# Reading a Minibinder Interface on a 3D Domain-Containing Protein

The target was a 3D domain-containing protein from Gammaproteobacteria, and the binder was a 64-residue minibinder. Structures and outcomes alike were computed from predicted models; nothing here has been measured in a laboratory.

Target sequence: MALALAVLGTSPAHADSAATWETLEVTATSFTLAEEETKQGNIGLTAFGDQLEPGDKAIAVSRDLIRLGLTHGTKVRVEGLPGTYTVQDKMHRRWRNKIDILFAKRKRALKWGRKNIEIQYLVAGAN

Starting binder sequence: EFSFTFFNARVRFDGETFRIEVDSRRVTLREDSVDEELGLAVERVPDGYEFWYNSLVYYVPLDR

In silico complex, binder last:
């Protein structure tokens, strides 16, 4: 009789201590905040209301990825790039499994191009 | 009649059709059409068009 024994005792985790890194393969493109990209007066203001600056480690995500936990503020490590990026924008509704990476300089963004890479993203609060 | 540049995409708009040059490719898009490989989309909105390049958007108003 194996009833009612499912509660053998893990302590509730704090959100910070319960956060886990998830892995996903995505198509990653690049963009900059150069003058030509801001011709319409778009000066780095994202769909989430964040103000981006050159040099920020920011990414935009396709909307399907938001459902996977890549929400506003989510920390992301990108294969091939140093440091930790933050989800700060979203993309067109037609895109799937895609991220767009902010680079400080146009030449580096063009060298990145478009490629399939692995990311790790930090998902808070789940058991 | 309008032309503009987004990152490495050069765009010409004649009032109905967007002609885009990017990565040595030439693509033509109309309202509500896309090119998934290049990350390009044109969407009709109430007062004009939105031109999308990956995460970037440029608003093209209708002239009167």
């Amino acid at each position: 009789m194996a009833l009612a024994l499912a509660v053998l005792g893990t302590s509730p985790a704090h959100a910070d201590s319960a956060a886990t890194w998830e892995t996903l393969e995505v198509t990653a493109t690049s963009f900059t905040l150069a003058e030509e990209e801001t011709k319409q007066g778009n000066i780095g203001l994202t769909a989430f209301g964040d103000q981006l600056e050159p040099g920020d480690k920011a990414i935009a995500v396709s909307r399907d990825l938001i459902r996977l936990g890549l929400t506003h503020g989510t920390k992301v490590r990108v294969e091939g790039l140093p440091g930790t990026y933050t989800v700060q924008d979203k993309m067109h509704r037609r895109w799937r499994n895609k991220i767009d990476i902010l680079f400080a300089k146009r030449k580096r963004a063009l060298k990145w191009g478009r490629k399939n890479i692995e990311i790790q993203y930090l998902v808070a609060g789940a058991n | 009649e309008f032309s503009f540049t987004f990152f490495n995409a050069r765009v010409r708009f004649d009032g109905e059709t967007f002609r885009i040059e990017v990565d040595s490719r030439r693509v033509t898009l109309r309202e509500d059409s896309v090119d998934e490989e290049l990350g390009l989309a044109v969407e009709r909105v109430p007062d004009g068009y939105e031109f999308w390049y990956n995460s970037l958007v440029y608003y093209v108003p209708l002239d009167r």

## The site

The target's surface mixed several kinds of chemistry. A basic loop ran through Arg93, Arg94 and Arg96, with His92 and Trp95 among them, and Arg106 and Arg114 added more positive charge. Phe31 and Leu110 offered nonpolar surface, while Glu37 and Asp100 were acidic. Each round below mutated the parent, meaning the best design so far.

## The basic loop around Trp95

Round 1 combined E36K, A41R and Y58K. In the parent, the binder's Glu36 packed against the target's Trp95, Ala41 sat against His92 and Trp95, and Tyr58 packed on and hydrogen-bonded to Gln40. Applied to this binder, the trio was predicted to be strongly detrimental to binding the target, and the parent stayed. The changed binder could not be placed reliably, so no new contacts could be read. One likely factor is that E36K and A41R put positive charge beside a loop already rich in arginine.

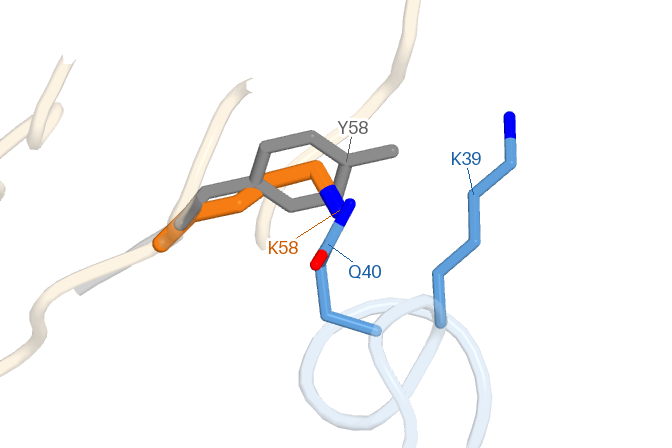
Y58K laid onto the earlier design's pose, near the target's Lys39 and Gln40; the old side chain is gray, the new one orange and the target's residues blue. Dashes in these pictures mark polar contacts in a single prediction; the description keeps to bonds found in a majority of the models.

Round 2 combined D32S, E36N and E37N. The binder's Asp32 made slight contact with the target's Arg94, Glu36 lay on Trp95, and Glu37 made a hydrogen bond to Arg114 through its backbone. With all three in place, the binder appeared, by prediction, to underperform the parent, which was kept. Again the pose was too uncertain to give contacts. All three mutations removed negative charge facing a basic surface, which probably hurt, though the shares cannot be separated.

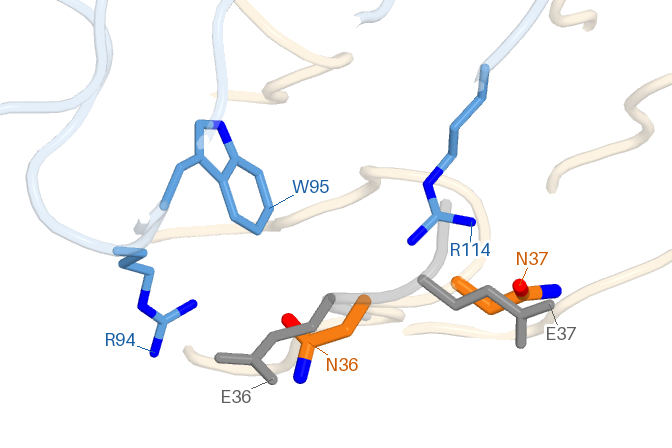
E36N and E37N, with the target's Arg94, Trp95 and Arg114.

## The Asp100 and Phe31 contacts

Round 3 combined S3D, S55Q and L56V. The binder's Ser3 had no steady target contact. Ser55 packed on Asp100 and hydrogen-bonded to it through both backbone and side chain, while Leu56 packed on Phe31 and Glu37. With the trio installed, the binder was predicted to prove a far inferior binder, and the parent stayed. No trustworthy pose emerged. Glutamine is much bulkier than serine, and may have fitted poorly beside Asp100.

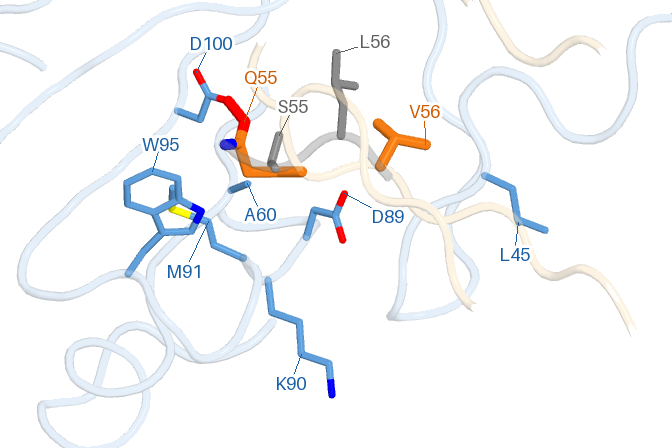
S55Q and L56V, with the target's Leu45, Ala60, Asp89, Lys90, Met91, Trp95 and Asp100.

## The Arg114 corner

Round 4 examined D23E alone. Asp23, in a binder loop, only grazed the target's Arg114. Binding was predicted to be enhanced by the mutation, so the D23E design became the parent. Glu23 now formed a salt bridge with Arg114. The likely reason is reach: glutamate carries the same charge on a side chain one carbon longer. Elsewhere, the binder's Phe7 moved its packing from the target's Glu37 to Phe31, and the binder's Arg25 came near Arg114, a pairing of like charges.

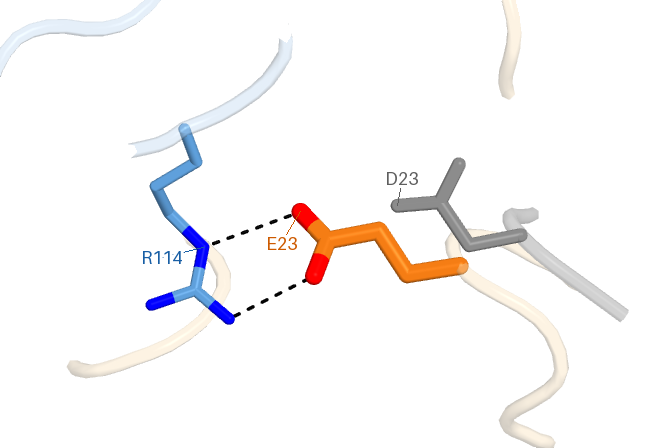
D23E, with the target's Arg114.

## The first strand

Round 5 tested T5M. The binder's Thr5 lay at the edge of contact with the target's Glu37 and Thr38. Applied to this binder, T5M was predicted to be detrimental to binding the target, and the parent was kept. Met5 made only marginal contact with the target's Glu36, Glu37 and Arg106. A nonpolar side chain probably gains little among such charged neighbors.

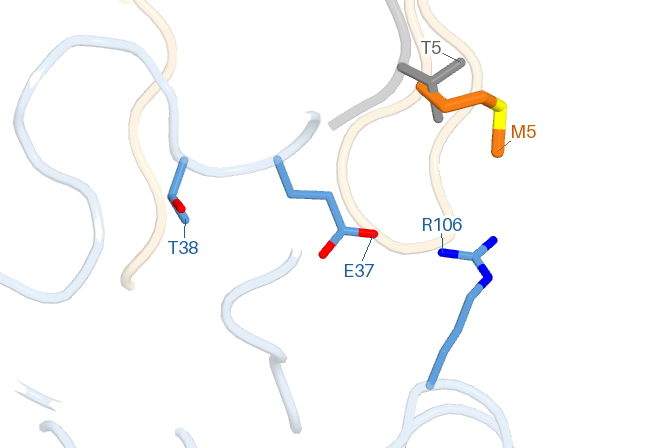
T5M, with the target's Glu37, Thr38 and Arg106.

Round 6 paired F4Y with L56V. The binder's Phe4 packed on the target's Thr38, and Leu56 on Phe31. With both in place, the binder appeared, by prediction, to fall far short of the parent, which remained. No dependable pose was available. Valine's shorter side chain may have covered Phe31 less well, but F4Y could equally have contributed.

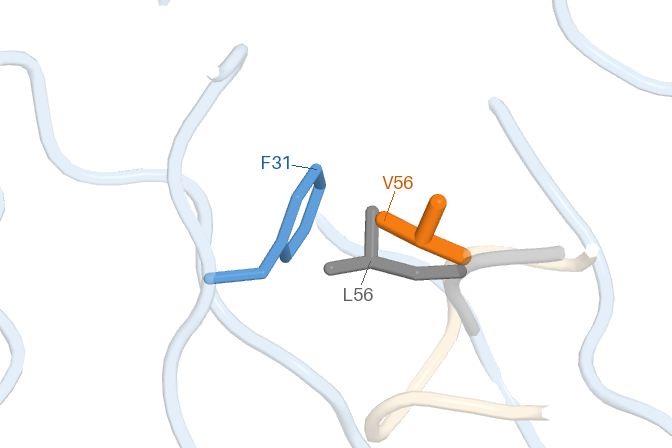
L56V, with the target's Phe31.

## The His92 and Arg93 pocket

Round 7 tested E43D. The binder's Glu43 hydrogen-bonded to the target's His92 and formed a salt bridge with Arg93. With E43D installed, the binder was predicted to prove an equivalent binder, and the parent stayed. Asp43 kept both interactions and also packed on His92. Preserving the negative charge probably explains the even result.

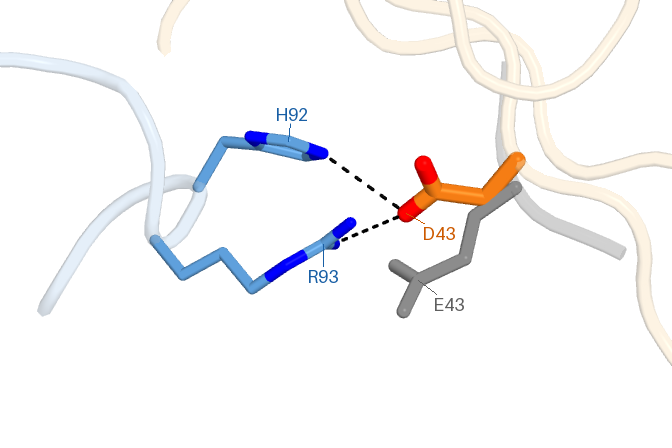
E43D, with the target's His92 and Arg93.

Round 8 paired E43F with L56V, replacing the same charged residue and, again, the leucine on Phe31. Binding was predicted to be greatly diminished by the pair, and the parent was retained. The model settled on no clear arrangement. Phenylalanine cannot form a salt bridge with Arg93, a plausible part of the loss, but L56V came along too.

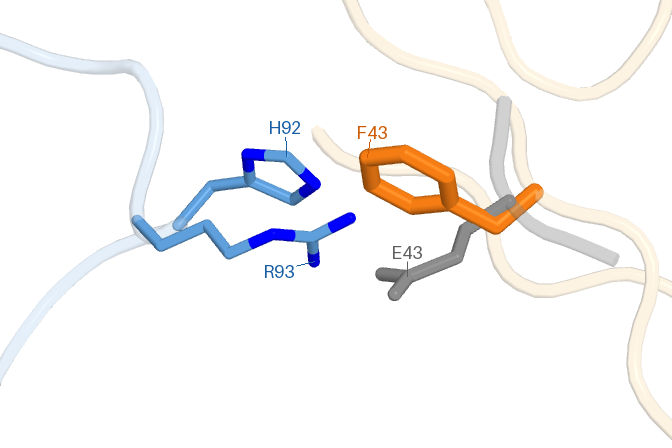
E43F laid onto the earlier design's pose, with the target's His92 and Arg93.

## The loop at Phe7

Round 9 combined F7I, L38I and A41S. The binder's Phe7 packed on the target's Ser30, Phe31, Ala109 and Leu110, and its backbone hydrogen-bonded to Arg106. Leu38 made faint contact with Lys98 and Arg114, and Ala41 packed on His92 and Trp95. Applied to this binder, the trio was predicted to be strongly detrimental to binding the target; the parent stayed. Without a reliable pose, the contacts cannot say which change mattered.

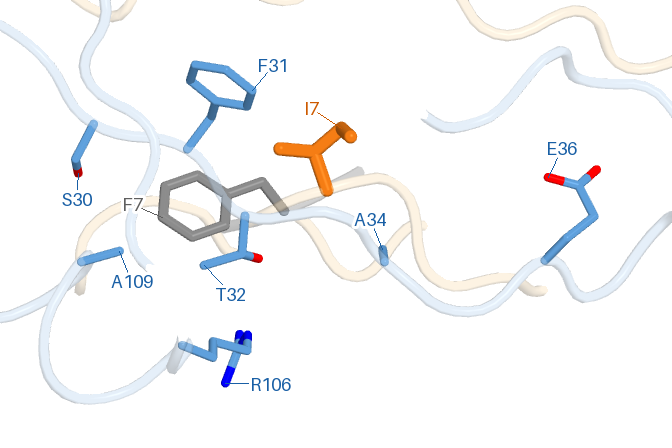
F7I, with the target's Ser30, Phe31, Thr32, Ala34, Glu36, Arg106 and Ala109.

Round 10 combined F7T, V34I and E37N. Phe7 had the contacts just described, the binder's Val34 packed on Arg94 and Trp95, and its Glu37 now formed a salt bridge with Arg114. With the trio in place, the binder appeared, by prediction, to do far worse than the parent, which was kept. The pose was again unresolved. E37N removed the charge facing Arg114, a likely contributor among three.

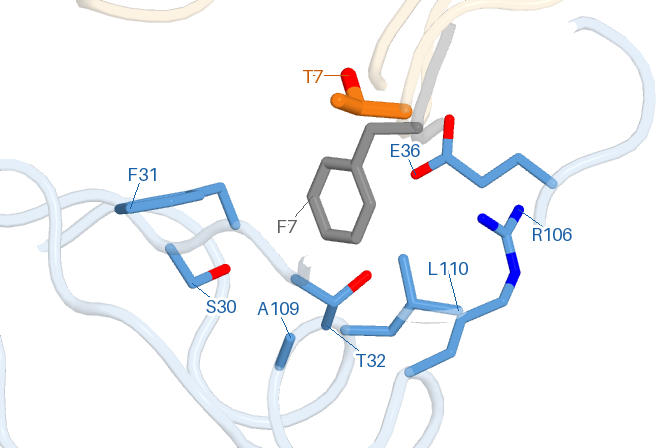
F7T laid onto the earlier design's pose, with the target's Ser30, Phe31, Thr32, Glu36, Arg106, Ala109 and Leu110.

## Arg114 and the Gln40 edge

Round 11 tested E23A, at the residue bridging to the target's Arg114. With E23A installed, the binder was predicted to prove an inferior binder, and the parent stayed. Ala23 had no steady target contact, and the backbone hydrogen bond from the binder's Glu36 to Lys98 disappeared too. Losing the charge opposite Arg114 is the simplest explanation.

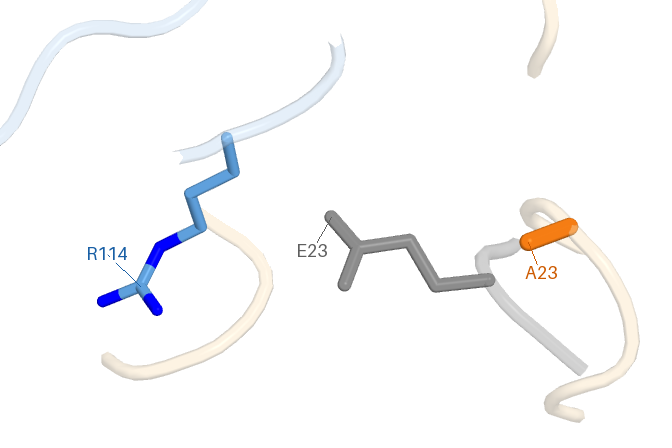
E23A, with the target's Arg114.

Round 12 paired E43D with Y58R. Glu43 held His92 and Arg93 as before, and the binder's Tyr58 packed on the target's Thr38 and Gln40. Binding was predicted to be enhanced by the pair, which was carried into the new parent. Asp43 kept its polar contacts and packed on His92; Arg58 packed on Gln40 alone. Two backbone hydrogen bonds were lost, from Glu36 to Lys98 and from Tyr59 to Gln40. Since E43D alone had been neutral, Y58R or the combination is implicated, but the contacts do not show why.

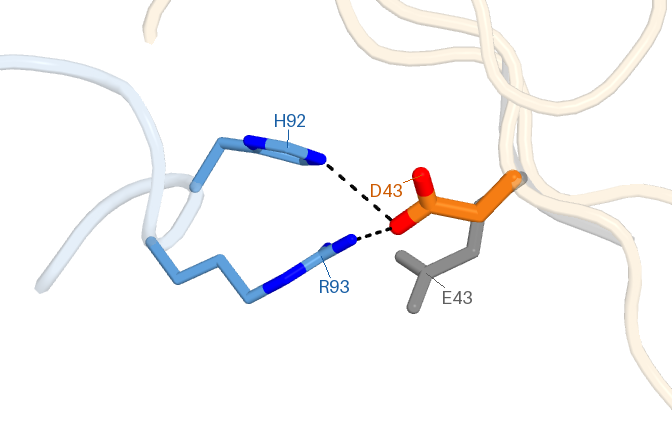
E43D, with the target's His92 and Arg93.

## The first loop

Round 13 tested F7Q. Phe7 now packed on the target's Ser30, Phe31, Thr32, Ala109 and Leu110, with its backbone bonded to Arg106. Applied to this binder, F7Q was predicted to be neutral for binding the target, so the parent stayed. Gln7 packed on Phe31, and its side chain hydrogen-bonded to Glu37 and the backbone of Thr32. New polar contacts probably offset the lost nonpolar packing.

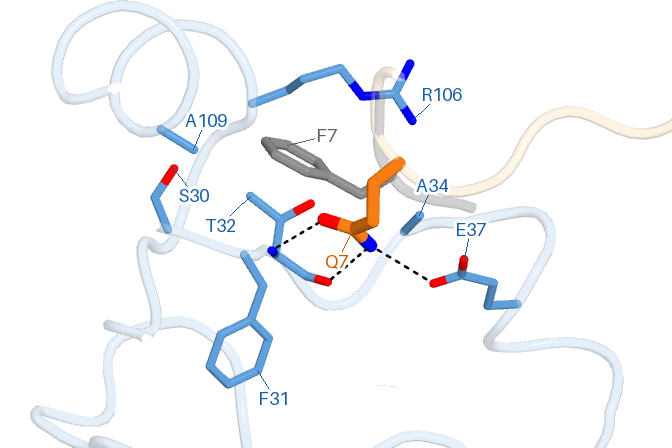
F7Q, with the target's Ser30, Phe31, Thr32, Ala34, Glu37, Arg106 and Ala109.

Round 14 tested N8H. The binder's Asn8 packed on the target's Leu110. With N8H in place, the binder appeared, by prediction, to underperform the parent, which was kept. His8 still packed on Leu110, and the binder's Phe6 even gained packing on Glu37, so the contacts leave the drop unexplained.

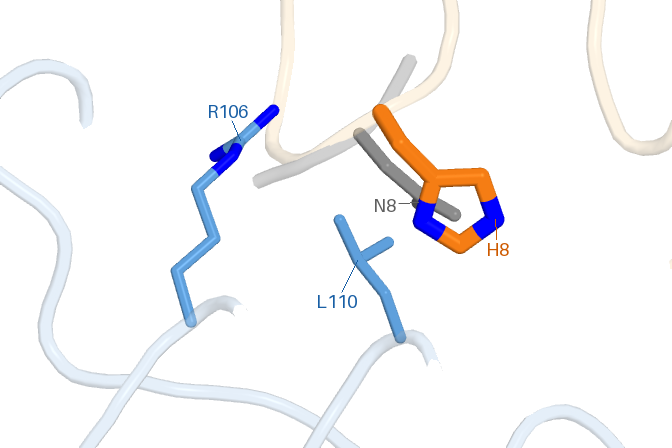
N8H, with the target's Arg106 and Leu110.

## Strands against Arg94 and Phe31

Round 15 combined V34A, L56Q and V57A. The binder's Val34 packed on Arg94, Leu56 on Phe31, and Val57 touched nothing steadily. With the trio installed, the binder was predicted to prove a superior binder, and it became the parent. Ala34 packed on both Arg94 and Trp95, and Gln56 stayed on Phe31. Backbone hydrogen bonds appeared from Asp32 to Arg94 and from Glu36 to Lys98, while Phe7, Trp52 and Asn54 each lost a contact. The smaller Ala34 may have allowed a closer fit, but the credit is shared.

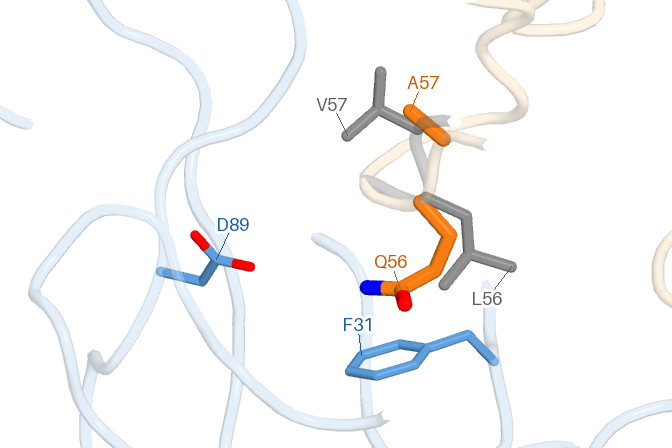
L56Q and V57A, with the target's Phe31 and Asp89.

Round 16 paired F6W with L38I. The binder's Phe6 and Leu38 only skimmed the target's Glu36 and Arg114, respectively. Binding was predicted to be greatly diminished by the pair, and the parent stayed. Neither new residue held a steady contact, and Phe7 and Asn8 lost their packing on Leu110. Tryptophan's bulk may have disturbed this edge.

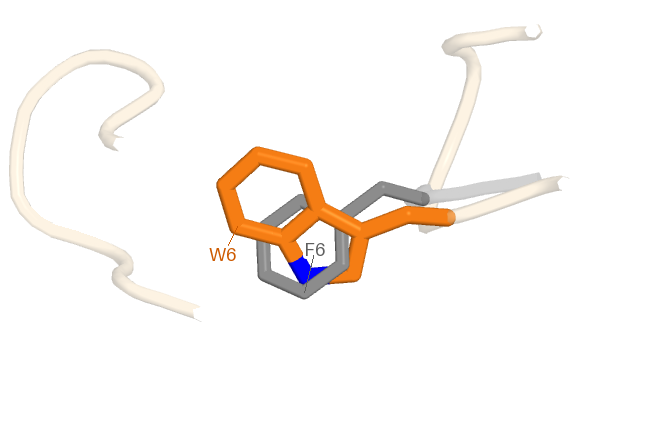
F6W, with the old binder laid onto the new pose; no target residue lies close enough to be drawn.

## Strand 7 and its loop

Round 17 combined D35F, W52Q and N54S. The binder's Asp35 brushed Trp95, Trp52 packed on His92, and Asn54 packed on and hydrogen-bonded to Thr29, with a backbone bond to Trp95. Applied to this binder, the trio was predicted to be severely detrimental to binding the target; the parent stayed. No firm pose resulted. Losing Trp52's broad aromatic surface is one likely cause among three.

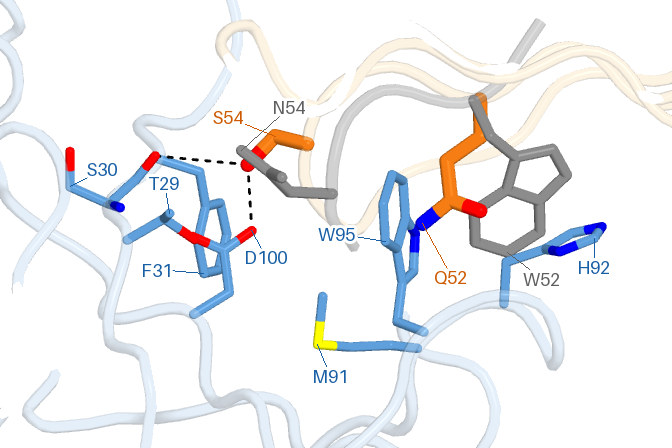
W52Q and N54S, with the target's Thr29, Ser30, Phe31, Met91, His92, Trp95 and Asp100.

Round 18 combined F7Q, Y53V and R64Q. Phe7 packed on Ala109 and Leu110, with its backbone bonded to Arg106; the binder's Tyr53 and Arg64 had no steady contact. With the trio in place, the binder appeared, by prediction, to outbind the parent, and it replaced it. Gln7 packed on Phe31, its side chain reached the backbone of Thr32, and its backbone kept Arg106. Val53 just touched Asp100. These polar contacts may have helped, but F7Q alone had been neutral in an earlier parent, so the gain cannot be assigned to it.

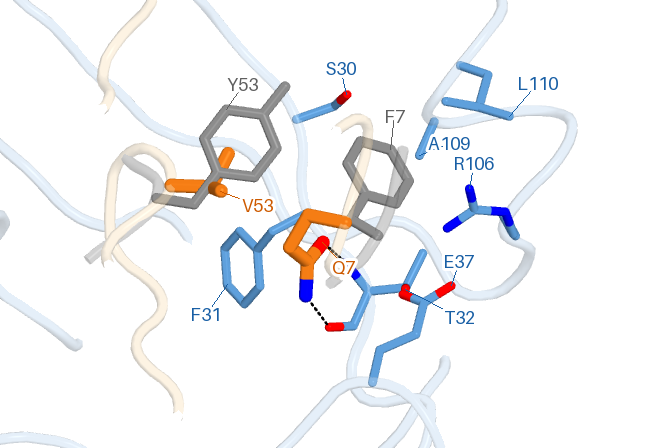
F7Q and Y53V, with the target's Ser30, Phe31, Thr32, Glu37, Arg106, Ala109 and Leu110.

## The best design and what this target wants

The Round 18 design was the overall best, predicted to bind far better than the start.

Final binder sequence: EFSFTFQNARVRFDGETFRIEVESRRVTLREDSADEELGLAVDRVPDGYEFWVNSQARYVPLDQ

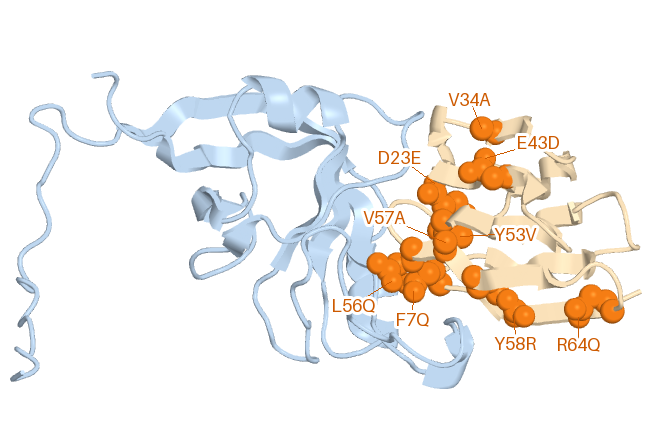
The whole final complex, with the target pale blue, the binder pale orange and the side chains that differ from the start as orange spheres.

The predictions favor negative charge against the target's arginines. The clearest case is binder position 23, where glutamate beat both aspartate and alanine opposite Arg114. Position 43 accepted either acid near His92 and Arg93. Acids at 36 and 37 also look worth keeping, though their replacements were tested only in groups.

Small or flat side chains seem to suit the Trp95 and His92 surface: alanine at 34 and 41, and tryptophan at 52. At position 7, glutamine could replace phenylalanine by trading packing for polar contacts. At 56, glutamine appeared in a successful group, while valine appeared only in failing ones. Ser55 and Asn54, which bond to Asp100 and Thr29, are best left alone until tested singly.

The predictions advise against T5M and N8H, each unfavorable alone, and suggest caution with added positive charge near the arginine loop. Arg58, at the Gln40 edge, shows that this caution depends on place.